Designing a minibinder against a PVC group beta-galactosidase

The target was a beta-galactosidase from the PVC group of bacteria, possibly a single domain of the enzyme. Its site consisted of an exposed strand, the loops on either side and neighbouring helices.

Target sequence: MVQRDPTRLVNIASGGNFWPVGDIVDAHRYPHPGFPFAQDLGGRFNGFVKVVGEFGGHGYPVKGHLWDAERENWGYGGLPKNEAEYKERVATSIRMLNELRAQGIAGGVYTQTTDVEGEINGLMTYDRKRIKIPAEQLAELTRVLFGK

Starting binder, 64 residues: QLYRIGSVNLAVFPDLASPEETELLIRFTIENHFGDYEGVELEIERDGNVITISGYRDDDDDDQ

Modelled complex:
């Protein structure tokens, strides 16, 4: 039996490994969110707050706004072939997170908001001058997929 | 003076997390994404079901 300590925050899952200690069950999955402990949700993980603590990382190069265009620039799952594919991959991740909601997953953390050097998997370029998905469009995806 | 070291978006489903559990998830997210940094100033912005957490460092605080 695992004792809960409500004054202590414990992250006991990283990279798909997990032991049930503390108040949170956390899974990291790139690029699309997933929770590989689905068979445990109603059992040994009942009563825990369940979260996908890292997902996303869909890359997209914006010409003129790369930190170093001469280096390898990457995102999870490889780079999409065009802007439409990039947007569809992000939308798919958001829809998959909402499907996990039906399984009792309380939320997810999209990683990341801004590109970091050659890791071009942010929603915004490293210099913060270009947003890869317009804010209104992203908000609409979130609103529709989360039910309001 | 202050520059951003990272920013993440936490989506929380209110039918699956109480307000207290949401605060726990925010603290967890901060520790998971910024816990290895010292002297991080945080900005938390809420927009519906999405919580944006940004971490900043002061170049003056990093000087010795």
């Amino acid at each position: 039996m695992v004792q809960r300590d409500p004054t202590r925050l414990v992250n006991i899952a990283s990279g798909g490994n997990f032991w049930p200690v503390g108040d949170i069950v956390d899974a990291h999955r790139y690029p699309h969110p997933g929770f590989p402990f689905a068979q445990d949700l109603g059992g040994r993980f009942n009563g825990f707050v369940k979260v996908v603590g890292e997902f996303g990382g869909h890359g997209y190069p914006v010409k003129g706004h790369l930190w170093d265009a001469e280096r390898e620039n990457w995102g999870y799952g490889g780079l999409p072939k065009n802007e439409a594919e990039y947007k569809e991959r992000v939308a798919t991740s958001i829809r998959m997170l909402n499907e996990l909601r039906a399984q009792g997953i309380a939320g997810g953390v999209y990683t990341q908001t801004t590109d970091v050097e050659g890791e071009i998997n942010g929603l915004m370029t490293y210099d913060r001058k270009r947003i890869k998905i317009p804010a209104e469009q992203l908000a609409e995806l979130t609103r529709v997929l989360f039910g309001k | 003076q202050l520059y951003r070291i990272g920013s993440v978006n936490l989506a929380v489903f209110p039918d699956l997390a109480s307000p207290e559990e949401t605060e726990l998830l925010i603290r967890f997210t901060i520790e998971n994404h910024f816990g290895d940094y010292e002297g991080v100033e945080l900005e938390i912005e809420r927009d519906g079901n999405v919580i944006t957490i940004s971490g900043y460092r002061d170049d003056d605080d990093d000087d010795q």

The binder's first strand paired with target G108, Y110 and T113. The following loop placed F13 against target L97, R101 and F146, and a helix covered target I24, V49, V51 and V109. Each variant was made from, and compared with, the best design so far, called the baseline. All structures and outcomes here were computed, and none was measured in an experiment.

A11I+L16I was predicted to improve binding and became the baseline. On the binder's first strand, I11 kept its backbone hydrogen bond to target G108 and reached beyond F146 to L97 and T142, while I16 in the loop kept leucine's partners. Fuller hydrophobic packing at position 11 is a plausible cause, though neither replacement was tested alone.

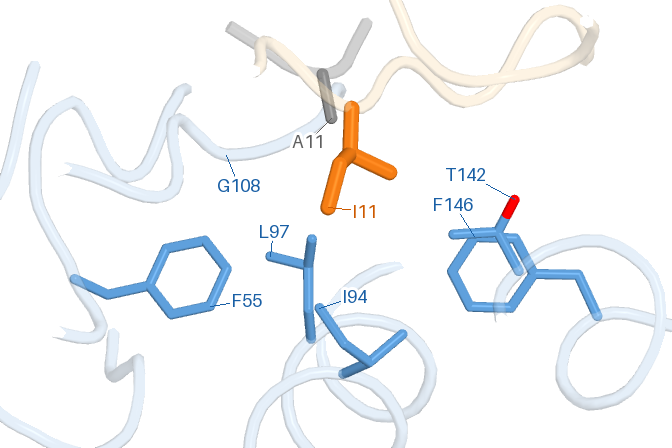
A11I near target L97, G108, T142 and F146, with the old side chain gray, the new one orange and target residues blue. These views use one predicted model apiece and draw its polar contacts as dashes; some don't hold up in repeat predictions, and the text doesn't count them.

R4L+G39N left predicted binding about the same and was set aside. Early in the first strand, L4 traded a backbone hydrogen bond to target R128 for packing on M124. Binder position 39, in a loop, had no lasting contact either way.

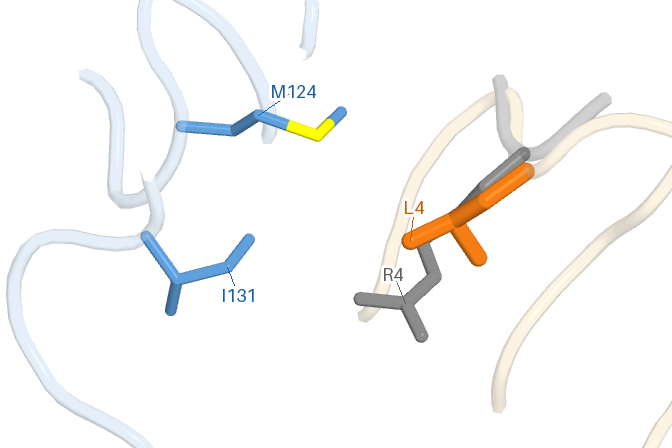
R4L beside target M124 and I131.

R4L alone also made no appreciable difference to predicted binding. This time leucine both packed on target M124 and kept the bond to R128, so the added hydrophobic contact seemed worth little.

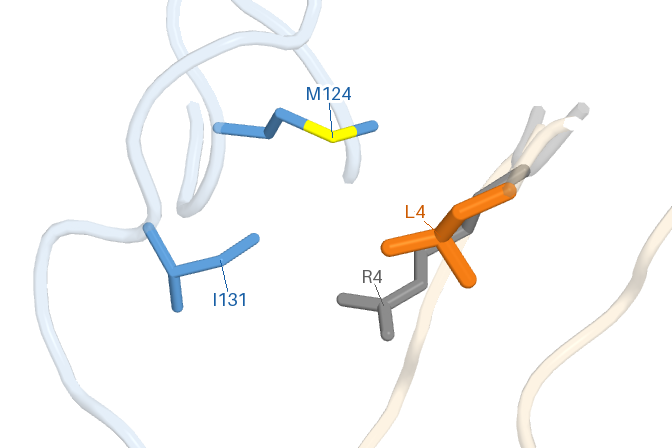
R4L with target M124 and I131.

With Y3V+R4Y+L24I, predicted binding was again essentially unchanged. V3 gave up most of tyrosine's packing on target R128, Y4 found target M124, and the helix residue at binder position 24 still rested on target I24. The baseline stayed.

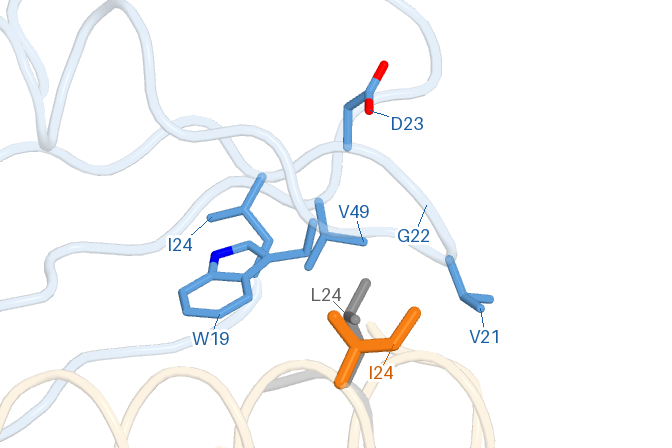
L24I near target V21, D23, I24 and V49.

L10N+N32S was predicted to impair binding and was dropped. L10 had packed on target V109, which the polar asparagine only grazed. In the binder's helix, S32 lost an already marginal contact, and neighbouring H33 lost its hydrogen bond to target G53 and its packing on V109. Poorer cover of that valine may explain the decline.

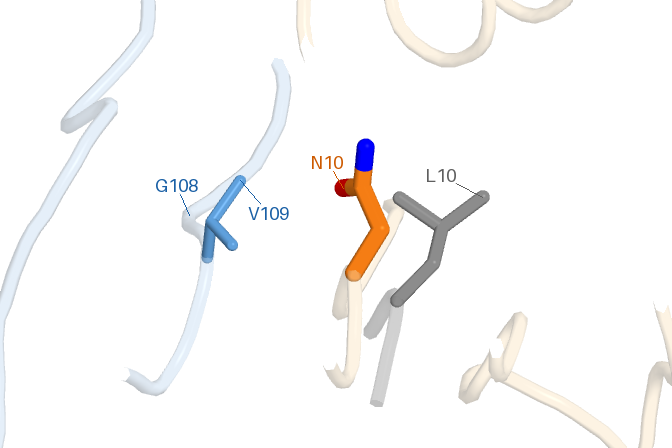
L10N beside target G108 and V109.

G6R had little effect on predicted binding and was not kept. Despite its length, the new arginine on the first strand merely brushed target M124. Binder H33 again lost its bond to target G53, suggesting that this loss alone is tolerable.

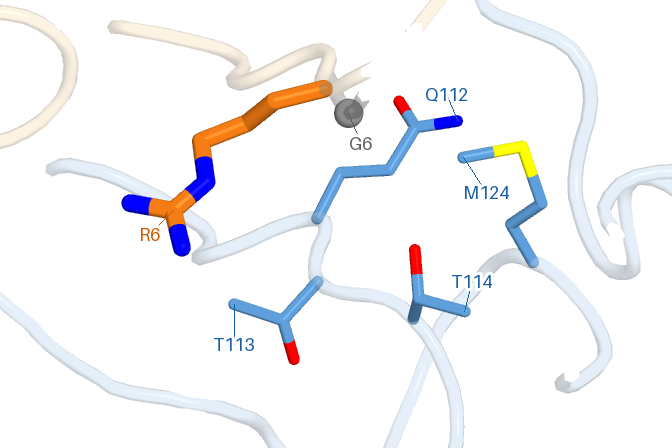
G6R near target T113, T114 and M124.

F13L+A17G+L24E was predicted to impair binding severely and was discarded. L13 retained most of phenylalanine's partners, while G17 lost a faint contact with target A106. E24 put a carboxylate against hydrophobic target I24 and near acidic D23. That mismatch, a smaller side chain at 13 and a more flexible loop could each have contributed.

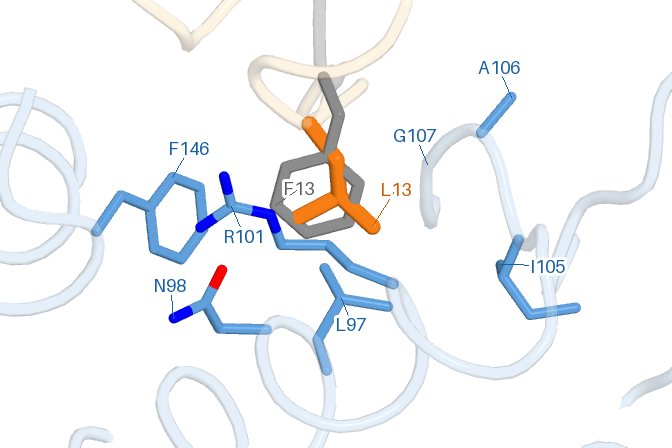
F13L among target L97, R101, A106 and F146.

Y3R+N9T+V12A was predicted to improve binding, and all three replacements entered the baseline. T9 preserved the backbone pairing with target Y110 and added hydrogen bonds to T113, in place of packing on L138. R3 no longer packed on target R128, and A12 remained peripheral. The pose shifted, bringing binder R4 to target T114 and Y126. Threonine suits a strand and offers a hydroxyl, making it an attractive but unproven explanation.

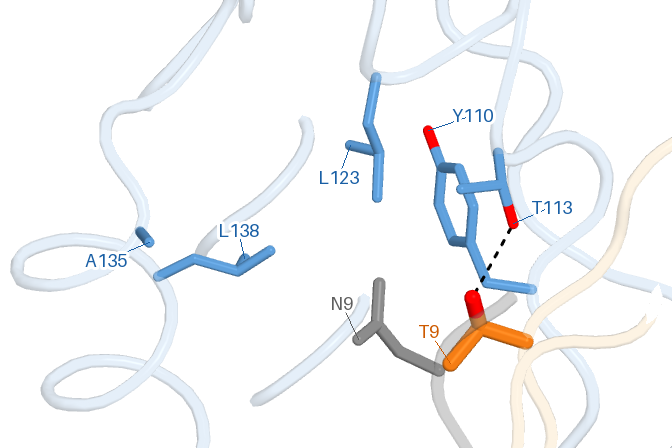
N9T near target Y110, T113 and L138.

For T9L+I16L+T29V, the prediction was a large loss of binding, and the baseline stood. L9 packed on target L123 and L138 but gave up the bonds to T113. L16 regained target R101, while V29 in the helix nearly lost V109. The pose moved, and binder R4 left target T114 and Y126. The new hydrophobic contacts apparently could not compensate.

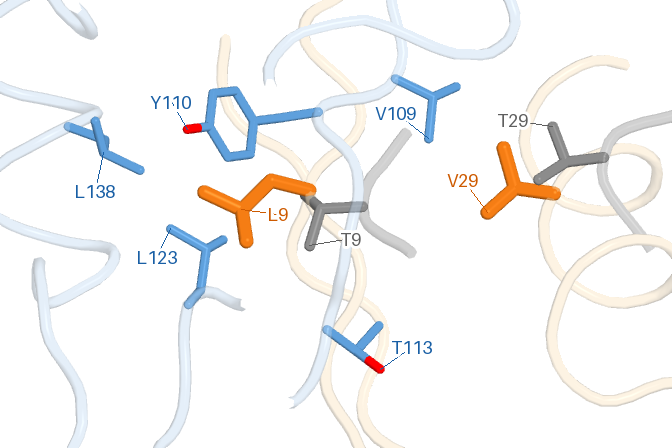
T9L and T29V with target V109, Y110, T113, L123 and L138.

F13E+H33F was predicted to impair binding sharply and was rejected. No reliable pose emerged, so the new contacts are unknown. F13 had occupied a largely nonpolar pocket by target L97 and L145, where a carboxylate would probably be costly. Phenylalanine at 33 also could not supply histidine's side-chain hydrogen bonding near target G53.

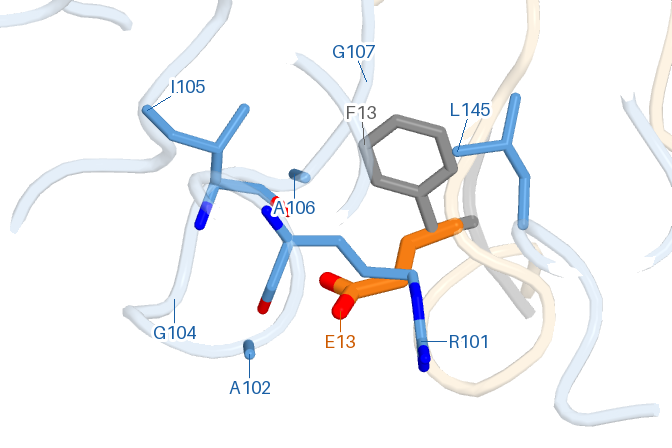
F13E laid onto the earlier design's pose, near target R101, A106 and L145.

R4P left predicted binding roughly where it was and was not adopted. Proline lost arginine's packing on target T114 and R128 and its bond to Y126, but also removed a positive charge near R128. Either these effects offset one another or the position mattered little.

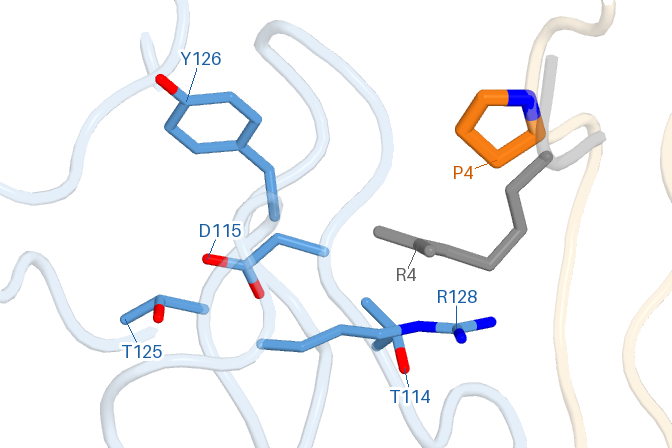
R4P near target T114, Y126 and R128.

Binding was predicted to weaken with V8I+T9L+F13L, which was dropped. I8 packed on target T113 instead of V109 and T111, L9 again exchanged the T113 bonds for hydrophobic contacts, and L13 stayed in the pocket. The pose shifted here too. The repeated decline with L9 hints that threonine fits better, although other replacements accompanied it both times.

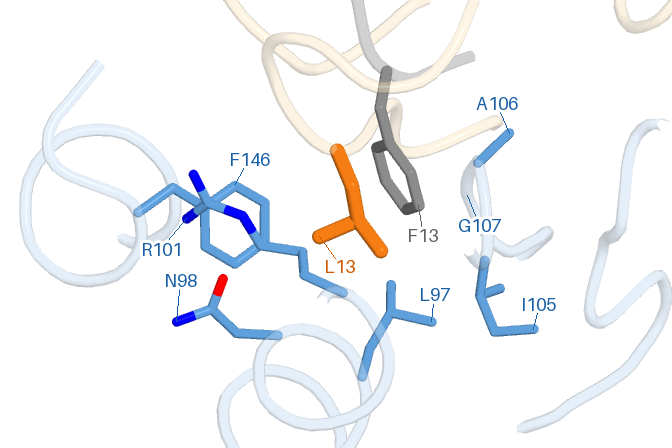
F13L among target L97, N98, R101, A106 and F146.

V8T+V50M+T52D was predicted to impair binding and was not retained. T8 gained hydrogen bonds to target Y110 and T113 but lost packing on T111. On the binder's third strand, M50 still lay against target F146, whereas D52 largely withdrew from T113. This variant alone could not separate those effects.

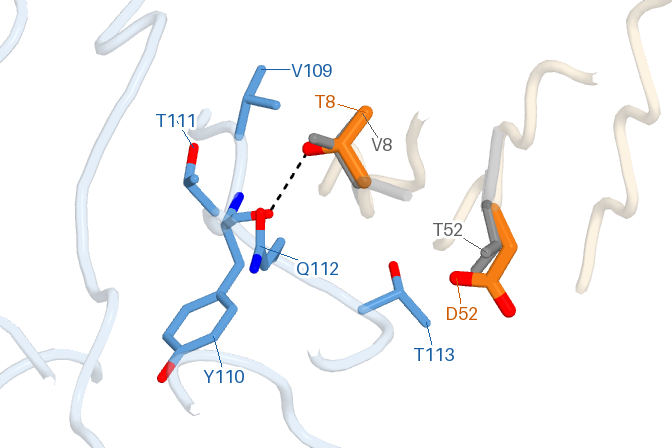
V8T and T52D beside target V109, Y110, T111 and T113.

R4P+A12V+L42I also reduced predicted binding, leaving the baseline in place. P4 hardly reached the target, V12 stayed peripheral and position 42 on the second strand had no persistent contact. Binder T9 lost its backbone bond to target T113, and I11 and F13 left target L145. Since R4P alone was neutral, the other replacements or the combination probably mattered, but their own contacts do not show how.

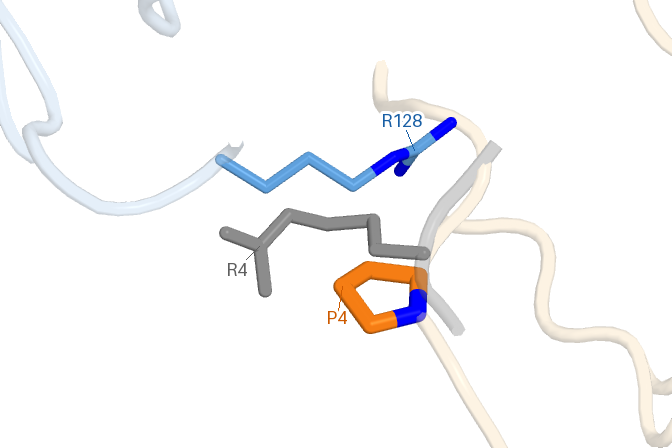
R4P near target R128, with the old binder laid onto the new pose.

A steep fall in binding was predicted for F13H+P14F+E21G, which was discarded. The complex could not be modelled with confidence. In the baseline, F13 filled the pocket, P14 packed on target F146 and E21 on target V49. A more polar ring, a loop without its proline and a helix weakened by glycine are all possible causes.

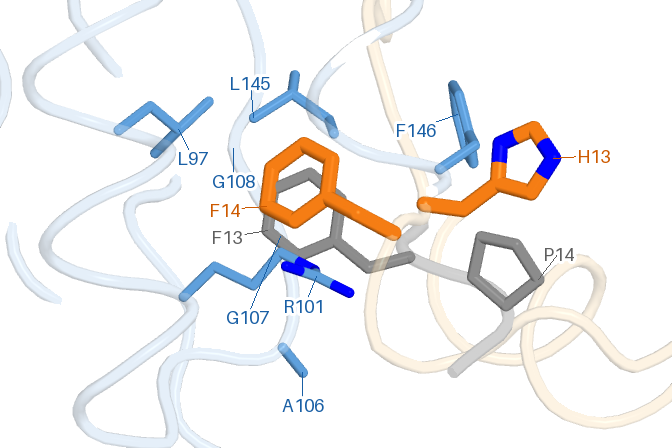
F13H and P14F near target L97, R101, L145 and F146.

V8T alone was predicted to impair binding and was rejected. As before, threonine bonded to target Y110 and T113 while losing T111, and binder S7 lost its bond to target Q112. The two side chains are almost the same shape, so this spot seems to prefer a methyl to a hydroxyl. That could also account for the earlier decline with V8T+V50M+T52D.

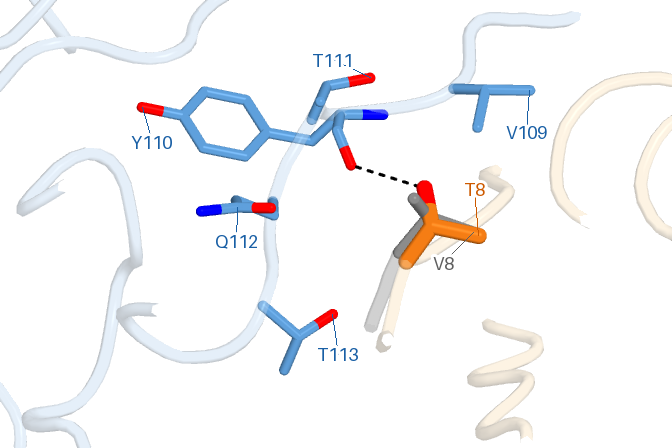
V8T beside target V109, Y110, T111 and T113.

S7D scarcely changed predicted binding and was not carried forward. This first-strand aspartate added hydrogen bonds around target T113 and T114 and a salt bridge to R128. Binder E43 lost its own bridge to that arginine, however, so one acid may simply have displaced another.

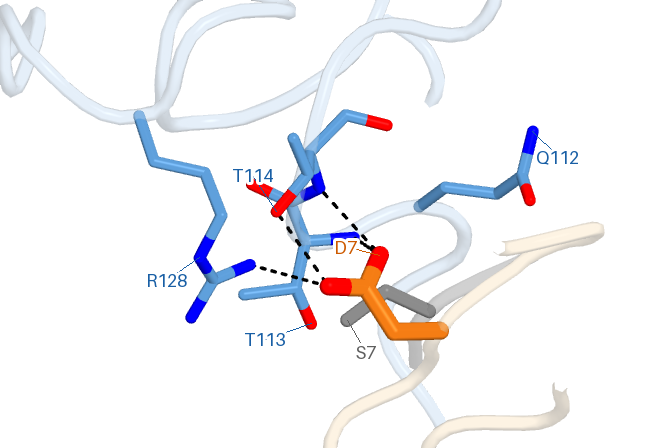
S7D with target Q112, T113, T114 and R128.

S54D was predicted to improve binding and became the baseline. Serine on the third strand had made no lasting contact, whereas aspartate formed a salt bridge to target R128. Binder R4 and S7 also gained bonds to the target backbone at D115 and T114. Here the bridge from binder E43 survived, which may explain why this acid helped.

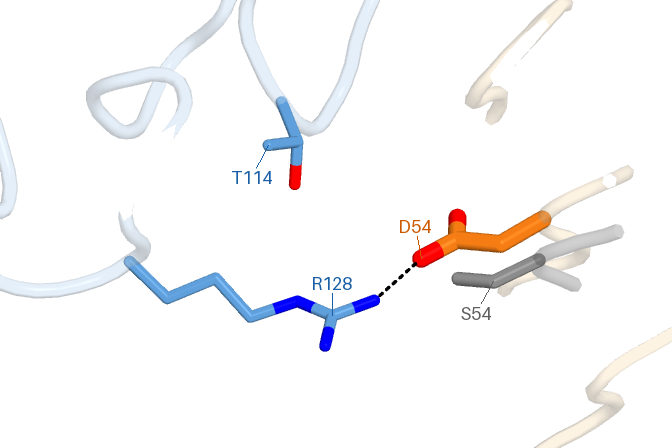
S54D near target T114 and R128.

S7K+R27Y+E43I was predicted to impair binding greatly and was dropped. It yielded no dependable pose. S7 had hydrogen-bonded along target Q112 to T114, E43 had paired with target R128, and binder R27 had no stable contact. Removing an acid while adding a lysine near that arginine was probably unfavourable, though no replacement was isolated.

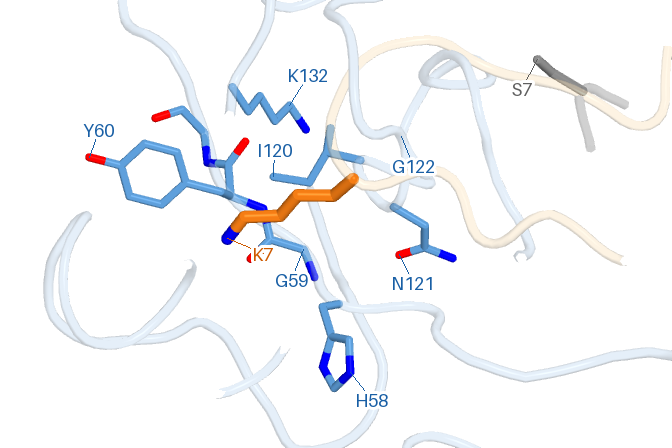
S7K laid onto the earlier design's pose, with target H58, Y60, N121 and K132.

The best design overall carried Y3R+N9T+A11I+V12A+L16I+S54D. It was predicted to bind far better than the start, with a confidently modelled interface.

Final binder: QLRRIGSVTLIAFPDIASPEETELLIRFTIENHFGDYEGVELEIERDGNVITIDGYRDDDDDDQ

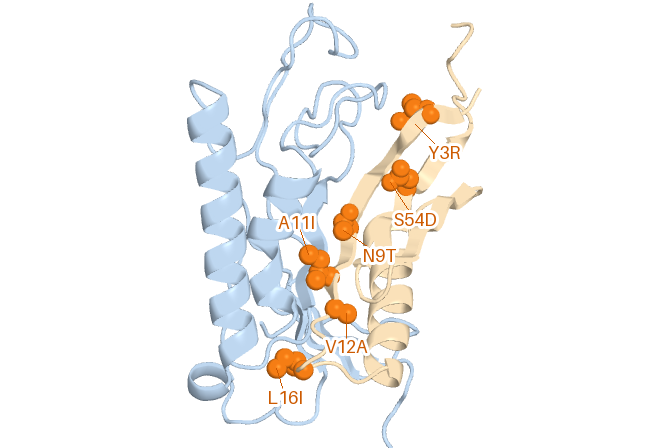
The final complex, with the target pale blue, the binder pale orange and side chains that differ from the start as orange spheres.

For this target, the predictions favor a binder strand paired along target G108 to T113, with valine at 8 and leucine at 10 covering target V109, threonine at 9 bonding to target T113, and isoleucine at 11 against target L145 and F146. They favor phenylalanine at 13 in the pocket by target L97 and R101, a helix presenting nonpolar L25 and F28 to target V49, V51 and I24, and acids at 43 and 54 facing target R128. Binder position 4 was permissive. The predictions argue against threonine at 8 and, less directly because those replacements came in groups, against polar residues at 10 or 13, leucine at 9 or 13, an acid at 24, and trading negative for positive charge near target R128.